# Reading an antibody interface on a Rid family hydrolase

The target is a Rid family hydrolase from Streptomyces, and the binder is an antibody Fv with a heavy chain (H:) and a light chain (L:). Residues are numbered sequentially along each chain.

Target sequence: MAADRRRPAGTHAPPVTVRGWDLPACRRGDLAGQVAQALRNAAVGLAGAGASFADVLRLTFYVTQWSPEKIGDFMAGVEAVAEEIGLGIPMPPASLIGVDCLFEPDVLVEVEATAMVD

Starting antibody: VH: QVQLVQSGAEVKKPGSSVKVSCKASGGTFGYLAISWVRQAPGQGLEWMGGINRLFGIINYAQKFQGRVTITADESTSTAYMELSSLRSEDTAVYYCAREGLSEYDGRLRNTLGLAIWGQGTTVTVSS VL: QSALTQPASVSASPGQSITISCTGTSSDVRYLLFVSWYQQHPGKAPKLLIFDVNKRPSGVSHRFSGSKSGNTASLTISGLQAEDEADYYCSSSSVFYPEVFGTGTKVTVL

Every structure and every verdict below is computed by a prediction model that judges the interface of each variant; nothing here is measured.

## Heavy-chain loops over target Met75, Glu79 and Ile89

Suppose three mutations enter the starting antibody together: H:Arg53 to Trp in CDR-H2, and H:Glu99 to Trp and H:Arg107 to Leu in CDR-H3. Do two large aromatics and a leucine improve the fit?

This candidate is expected to hurt, so the parent sequence stays as it was. H:Arg53 only grazes target Ile89 and Pro90, and Trp53 does pack on Ile89. H:Glu99 sits near target Glu79, a like charge, and Trp99 packs on Met75 instead. But H:Arg107 gives up a hydrogen bond to the backbone of target Gly29, and Leu107 rests against Asp30. H:Asn110 also loses its hydrogen bond to Glu79. One possible reason is that the new greasy contacts don't repay the lost polar ones, though the three mutations can't be separated.

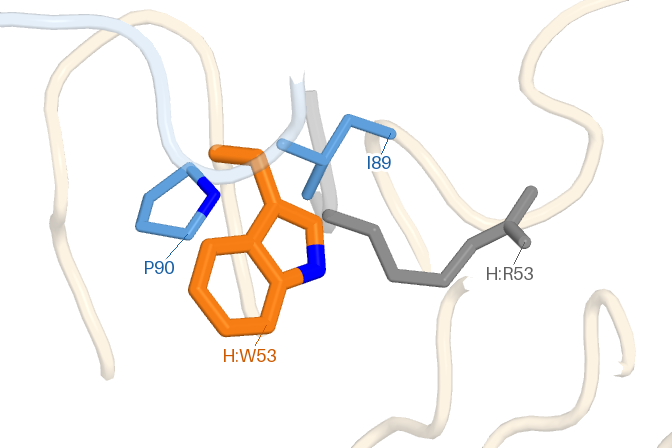
H:Arg53 to Trp beside target Ile89 and Pro90, with the old side chain in gray, the new one in orange and the target residues in blue. These views use one predicted model apiece and draw its polar contacts as dashes; the text goes by what most predictions agree on, which may be fewer bonds.

Now consider H:Leu32 to Thr in CDR-H1, with H:Asn52 to Tyr and H:Phe55 to Tyr in CDR-H2. What do two tyrosines and a smaller, more polar residue do here?

The trio is expected to help, and all three mutations join the parent sequence. Tyr52 packs on target Met75, which Asn52 only brushed. Tyr55 still packs on Met75, Val78 and Met91, and adds hydrogen bonds to Glu79 and to the backbone of Met75. Thr32 touches Glu79 less than Leu32 did. Tyrosine plausibly suits this spot because it offers an aromatic face to the greasy residues and a hydroxyl to the polar ones, but the gain belongs to the group.

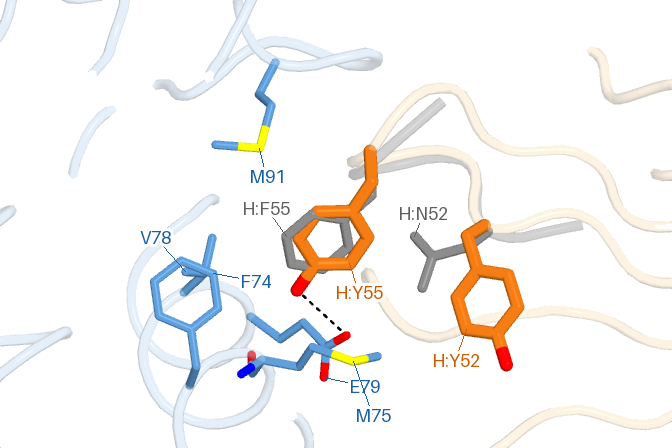
H:Phe55 to Tyr and H:Asn52 to Tyr near target Phe74, Met75, Val78, Glu79 and Met91.

## The light-chain edge at target Pro68 and Glu69

L:Leu33, in CDR-L1, packs on target Pro68 and Glu69. Would L:Leu33 to Tyr, a larger side chain with a hydroxyl, hold that edge better?

This single mutation is expected to hurt badly, and the parent sequence is unchanged. The model no longer settles on a reliable placement for the antibody, so there are no new contacts to compare with the old ones. Tyrosine's extra bulk may not fit where leucine does.

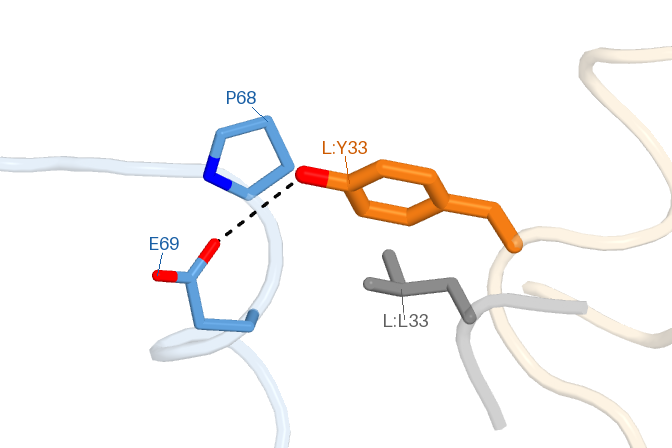
L:Leu33 to Tyr beside target Pro68 and Glu69.

Would a side chain closer to leucine in size be tolerated? The next candidate pairs L:Leu33 to Met with H:Arg53 to Lys, which keeps the positive charge in CDR-H2.

The pair is expected to hurt badly too, and neither mutation is kept. Confidence in the placement is lost again, leaving the contacts of Met33 and Lys53 unknown. Both swaps look mild on paper, since methionine is still greasy and lysine still positive. The contacts can't say which one is responsible.

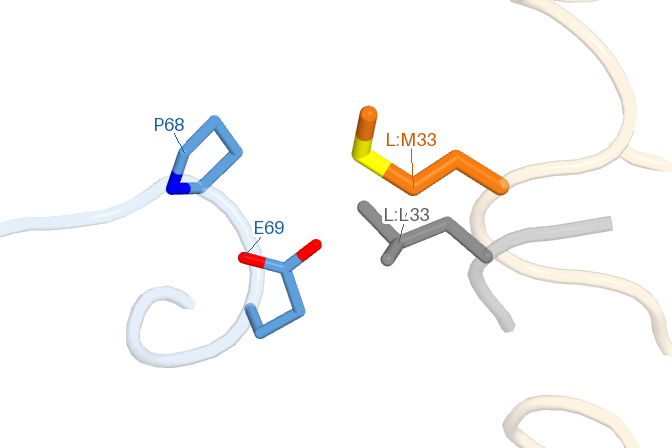
L:Leu33 to Met beside target Pro68 and Glu69.

## H:Leu54 and the target loop from Leu87 to Met91

H:Leu54 lies in CDR-H2. What happens if only one carbon is trimmed away, with H:Leu54 to Val?

That small change is expected to hurt badly, and leucine stays. In the parent sequence, the backbone of residue 54 hydrogen-bonds with the backbone of target Met91, while the leucine side chain packs on Leu87. Val54 keeps the backbone bond and packs on Met91, but loses Leu87. Valine's shorter reach may be the cause, although the size of the drop is more than these contacts explain.

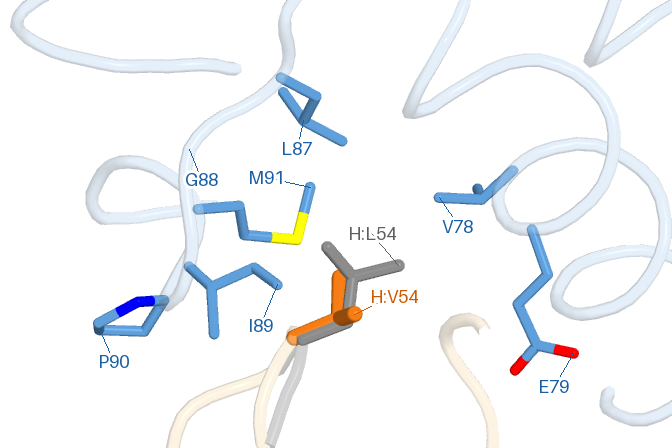
H:Leu54 to Val near target Val78, Glu79, Leu87, Gly88, Ile89, Pro90 and Met91.

What if the same H:Leu54 to Val comes with H:Tyr31 to Asp in CDR-H1 and H:Asn110 to Asp in CDR-H3?

This candidate is also expected to hurt badly, and nothing is carried forward. No trustworthy placement remains. Before the change, H:Tyr31 packs on target Glu79, Ala82, Glu83 and Ile89, and H:Asn110 hydrogen-bonds to Glu79. Both new aspartates would bring negative charge towards negatively charged glutamates, a likely source of repulsion, on top of a valine already predicted to be costly by itself.

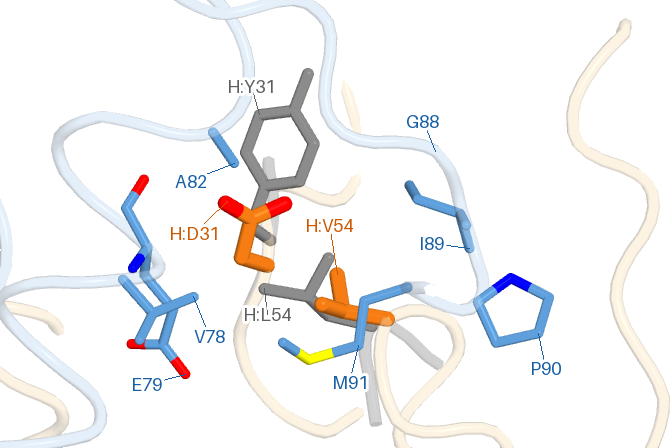
H:Leu54 to Val and H:Tyr31 to Asp, laid onto the earlier design's pose, near target Val78, Glu79, Ala82, Gly88, Ile89, Pro90 and Met91.

## The center, around target Met75 and Glu79

Does the hydroxyl of H:Tyr55 matter? One candidate removes it with H:Tyr55 to Phe, and also carries H:Asn110 to Lys in CDR-H3 and L:Phe96 to Lys in CDR-L3.

Together these mutations are expected to hurt, and the parent sequence keeps all three original residues. Phe55 still packs on target Met75 and Met91, but both of Tyr55's hydrogen bonds vanish. Lys110 gains a salt bridge with Glu79, while Lys96 loses L:Phe96's packing on Ile71. Perhaps one good charge pair can't make up for the lost hydrogen bonds and the lost aromatic contact; the shares are unknown.

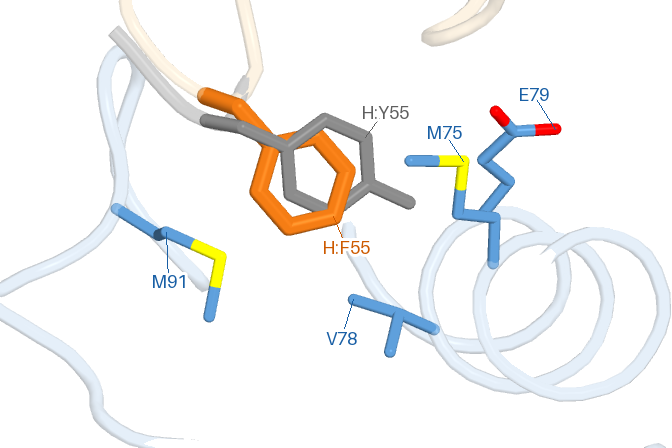
H:Tyr55 to Phe near target Met75, Val78, Glu79 and Met91.

H:Thr32, in CDR-H1, only brushes target Glu79. Does H:Thr32 to Gln, longer and still uncharged, change the picture?

On its own, this mutation is expected to help, and Gln32 joins the parent sequence. It packs on Glu79 and forms a hydrogen bond to it. The backbone hydrogen bond between H:Asn110 and target Gly72 returns as well, while L:Phe96 loses its packing on Ile71. The likely reason is that glutamine is long enough to reach the glutamate and polar enough to pair with it.

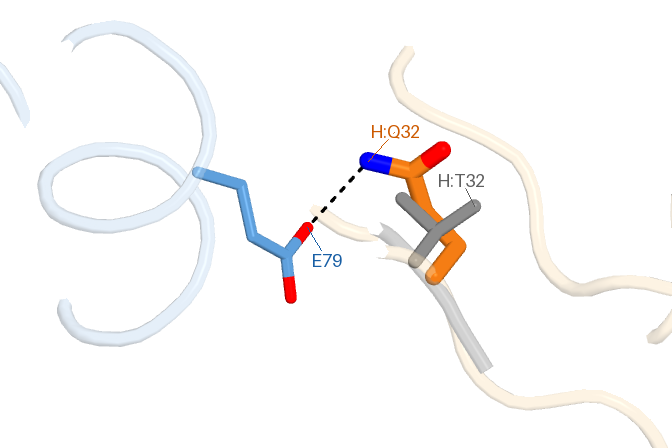
H:Thr32 to Gln beside target Glu79.

Could an even larger aromatic serve at position 55? Consider H:Tyr55 to Trp alone.

It is expected to make no real difference, so the parent sequence keeps tyrosine. Trp55 still hydrogen-bonds to target Glu79 and spreads over Phe74, Met75, Val78 and Met91, but it drops the hydrogen bond to the backbone of Met75. Wider packing and one fewer hydrogen bond may roughly cancel out.

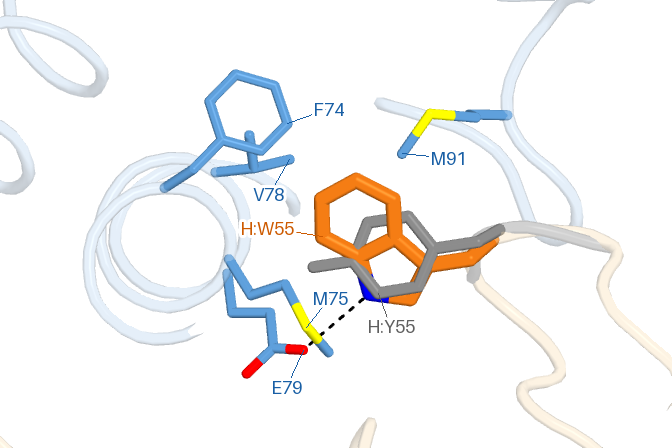
H:Tyr55 to Trp near target Phe74, Met75, Val78, Glu79 and Met91.

What if the two CDR-H2 tyrosines change at once, H:Tyr52 to Phe and H:Tyr55 to Asp, along with L:Leu33 to Ile in CDR-L1?

This candidate is expected to hurt badly, and none of it is kept. The model finds no dependable placement, so the new contacts can't be read. In the parent sequence, Tyr55 grips target Met75 and Glu79, and an aspartate there would set a negative charge near Glu79 and discard the aromatic ring. That is a plausible problem, but the other two mutations may share the blame.

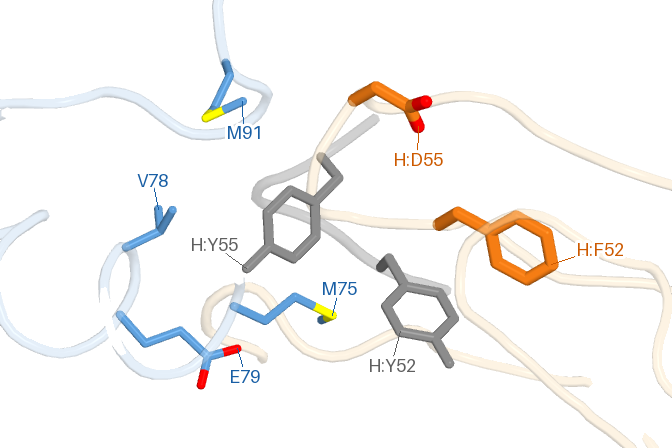
H:Tyr55 to Asp and H:Tyr52 to Phe near target Met75, Val78, Glu79 and Met91.

## From the first heavy loop to the third

Next come H:Tyr31 to Trp in CDR-H1, with H:Tyr52 to Asn and H:Gly56 to Asp in CDR-H2. Does a bigger ring at position 31 pay off in this company?

The combination is expected to hurt badly, and the parent sequence is unchanged. Trp31 reaches more of the target, adding Leu87, Gly88 and Met91, and Asp56 packs on Pro90. Yet Asn52 loses its hold on Met75, and the whole antibody shifts, costing Gln32 and H:Leu54 their packing on Glu79. Losing the aromatic ring at position 52 may contribute, but no single mutation can be blamed.

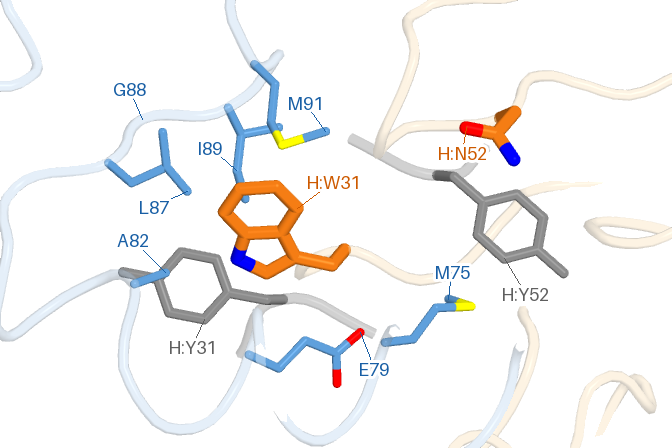
H:Tyr31 to Trp and H:Tyr52 to Asn near target Met75, Glu79, Ala82, Leu87, Gly88, Ile89 and Met91.

Two CDR-H3 positions now change together: H:Leu108 to Lys and H:Leu112 to Phe. Can this loop take a charge at one place and a ring at the other?

The pair is expected to help, and both mutations enter the parent sequence. Phe112 keeps leucine's packing on target Met75 and adds Gly72, perhaps because its ring covers more surface. Lys108 barely meets the target, as Leu108 did before it. Nearby, H:Arg107 gains a salt bridge with Asp30, and L:Val95 packs on Ile71. Gln32 loses its listed contacts with Glu79, so the benefit comes with a cost.

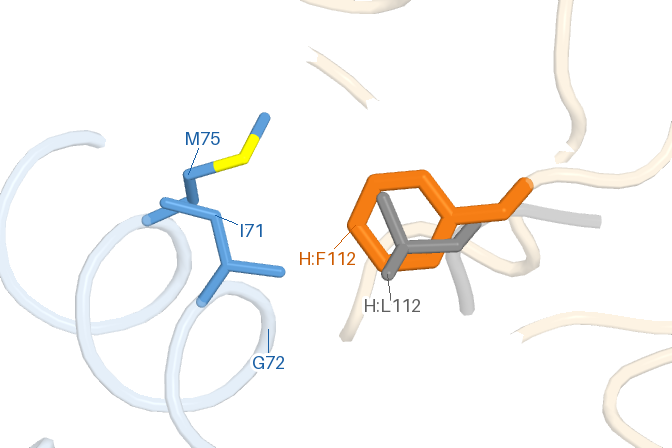
H:Leu112 to Phe near target Ile71, Gly72 and Met75.

## Both chains at the greasy patches

How would the interface take H:Leu54 to Glu in CDR-H2, combined with L:Val95 to Arg and L:Phe96 to Val in CDR-L3?

This candidate is expected to hurt badly, and all three mutations are dropped. Again there is no placement to rely on. In the parent sequence, L:Val95 packs on target Ile71 and Met75, and L:Phe96 on Ile71. Arginine would put a charge against greasy residues, a probable mismatch, though the separate effects stay hidden.

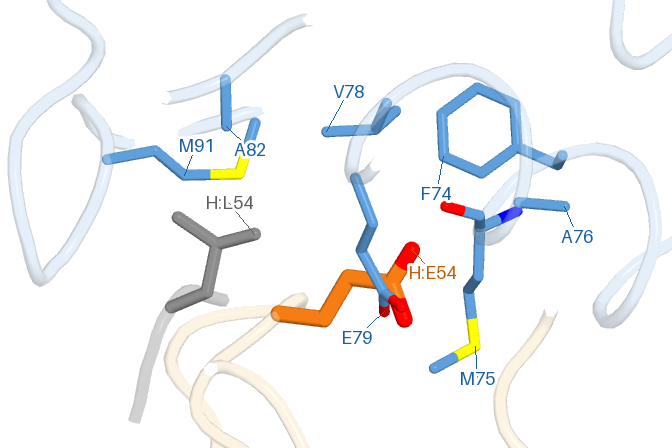
H:Leu54 to Glu, laid onto the earlier design's pose, near target Phe74, Met75, Ala76, Val78, Glu79, Ala82 and Met91.

Isoleucine has as many carbons as leucine. Is H:Leu54 to Ile acceptable when joined by H:Asn110 to Ile and H:Phe112 to Tyr in CDR-H3?

The trio is expected to hurt badly, and the parent sequence stands. Ile54 keeps the backbone bond with target Met91, and Tyr112 still packs on Gly72 and Met75. Ile110 packs on Glu79, where a greasy side chain is a doubtful partner for a charge. Elsewhere, Tyr52 loses its packing on Met75 and Tyr55 its packing on Glu79. These changes seem too modest to account for so large a drop.

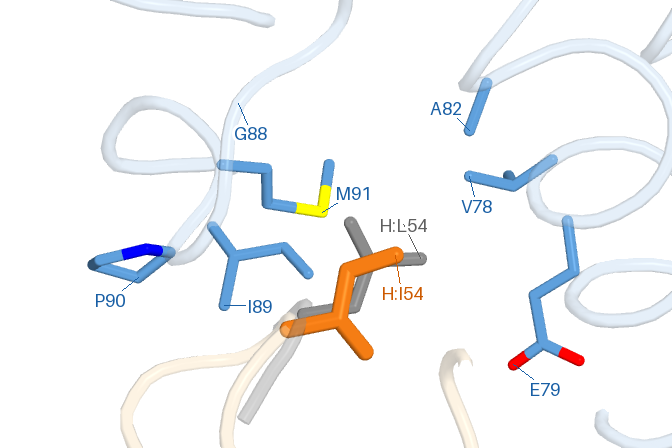
H:Leu54 to Ile near target Val78, Glu79, Ala82, Gly88, Ile89, Pro90 and Met91.

If the backbone bond is what counts at position 54, could the side chain go altogether? This candidate has H:Leu54 to Gly and L:Phe96 to Leu.

It is expected to hurt badly, and neither mutation is kept. Gly54 does preserve the backbone bond with target Met91, and Leu96 even adds Pro68 to its packing on Ile71. Since the listed contacts are largely held or gained, they don't explain the result. Glycine's flexibility and missing side chain are possible causes.

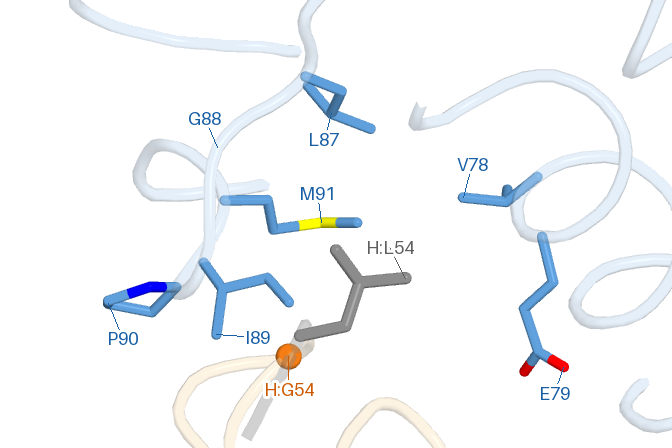
H:Leu54 to Gly near target Val78, Glu79, Leu87, Gly88, Ile89, Pro90 and Met91.

Last, H:Arg53 lies next door in CDR-H2 and only grazes target Ile89 and Pro90. Is it free to become small, with H:Arg53 to Ser alone?

No: the mutation is expected to hurt, and arginine stays. Ser53 grazes the same two residues, and the only listed loss is H:Tyr31's packing on Ala82. The contacts leave most of this result unexplained.

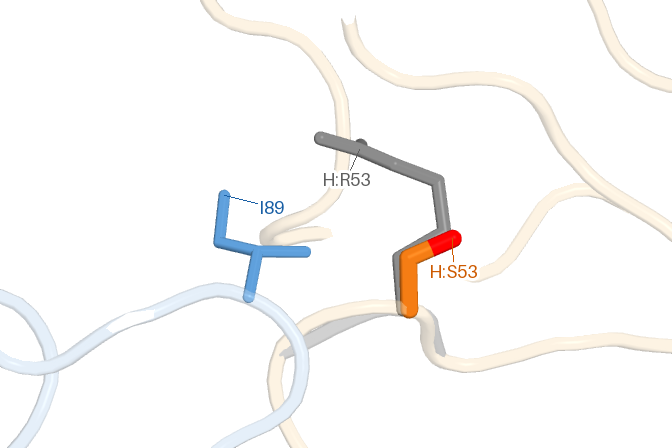
H:Arg53 to Ser beside target Ile89.

## The final antibody

The best design carries H:Leu32 to Gln, H:Asn52 to Tyr, H:Phe55 to Tyr, H:Leu108 to Lys and H:Leu112 to Phe. It is predicted to bind far better than the starting antibody.

Final antibody: VH: QVQLVQSGAEVKKPGSSVKVSCKASGGTFGYQAISWVRQAPGQGLEWMGGIYRLYGIINYAQKFQGRVTITADESTSTAYMELSSLRSEDTAVYYCAREGLSEYDGRKRNTFGLAIWGQGTTVTVSS VL: QSALTQPASVSASPGQSITISCTGTSSDVRYLLFVSWYQQHPGKAPKLLIFDVNKRPSGVSHRFSGSKSGNTASLTISGLQAEDEADYYCSSSSVFYPEVFGTGTKVTVL

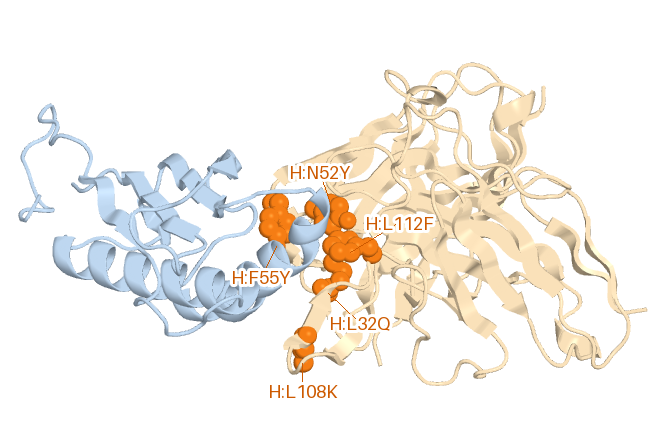
The whole final complex, with the target in pale blue, the binder in pale orange and the side chains that differ from the start as orange spheres.

## What this target wants from a binder

The predictions favor a large aromatic at H:55 that can also hydrogen-bond. Tyrosine and tryptophan come out level there, while the candidates carrying phenylalanine or aspartate fare worse in mixed company. Tyrosine at H:52 and phenylalanine at H:112 belong to favored groups and pack on target Met75, though neither is tested alone.

Leucine at H:54 is the firmest demand. Valine alone is predicted to be very costly, and every candidate with isoleucine, glycine or glutamate there also falls far, even where the backbone bond to Met91 survives. L:Leu33, against Pro68 and Glu69, looks similarly strict: tyrosine alone fails badly in the predictions, as do the combinations with methionine or isoleucine.

Near target Glu79, an uncharged polar side chain is a sensible choice. Glutamine at H:32 is predicted to help by itself, although its contacts are no longer listed in the final design. Added negative charge near the target's glutamates is best avoided, as both candidates that try it do poorly, if never in isolation. Positive charge finds partners at the target's aspartates: H:Arg107 pairs with Asp30 and H:Arg109 with Asp73.

On the light chain, L:Val95 and L:Phe96 give target Ile71 greasy company, and every candidate that changes them is disfavored, always alongside other mutations. Finally, H:Arg53 is worth keeping despite its faint contacts, a reminder that a short contact list doesn't make a position free to change.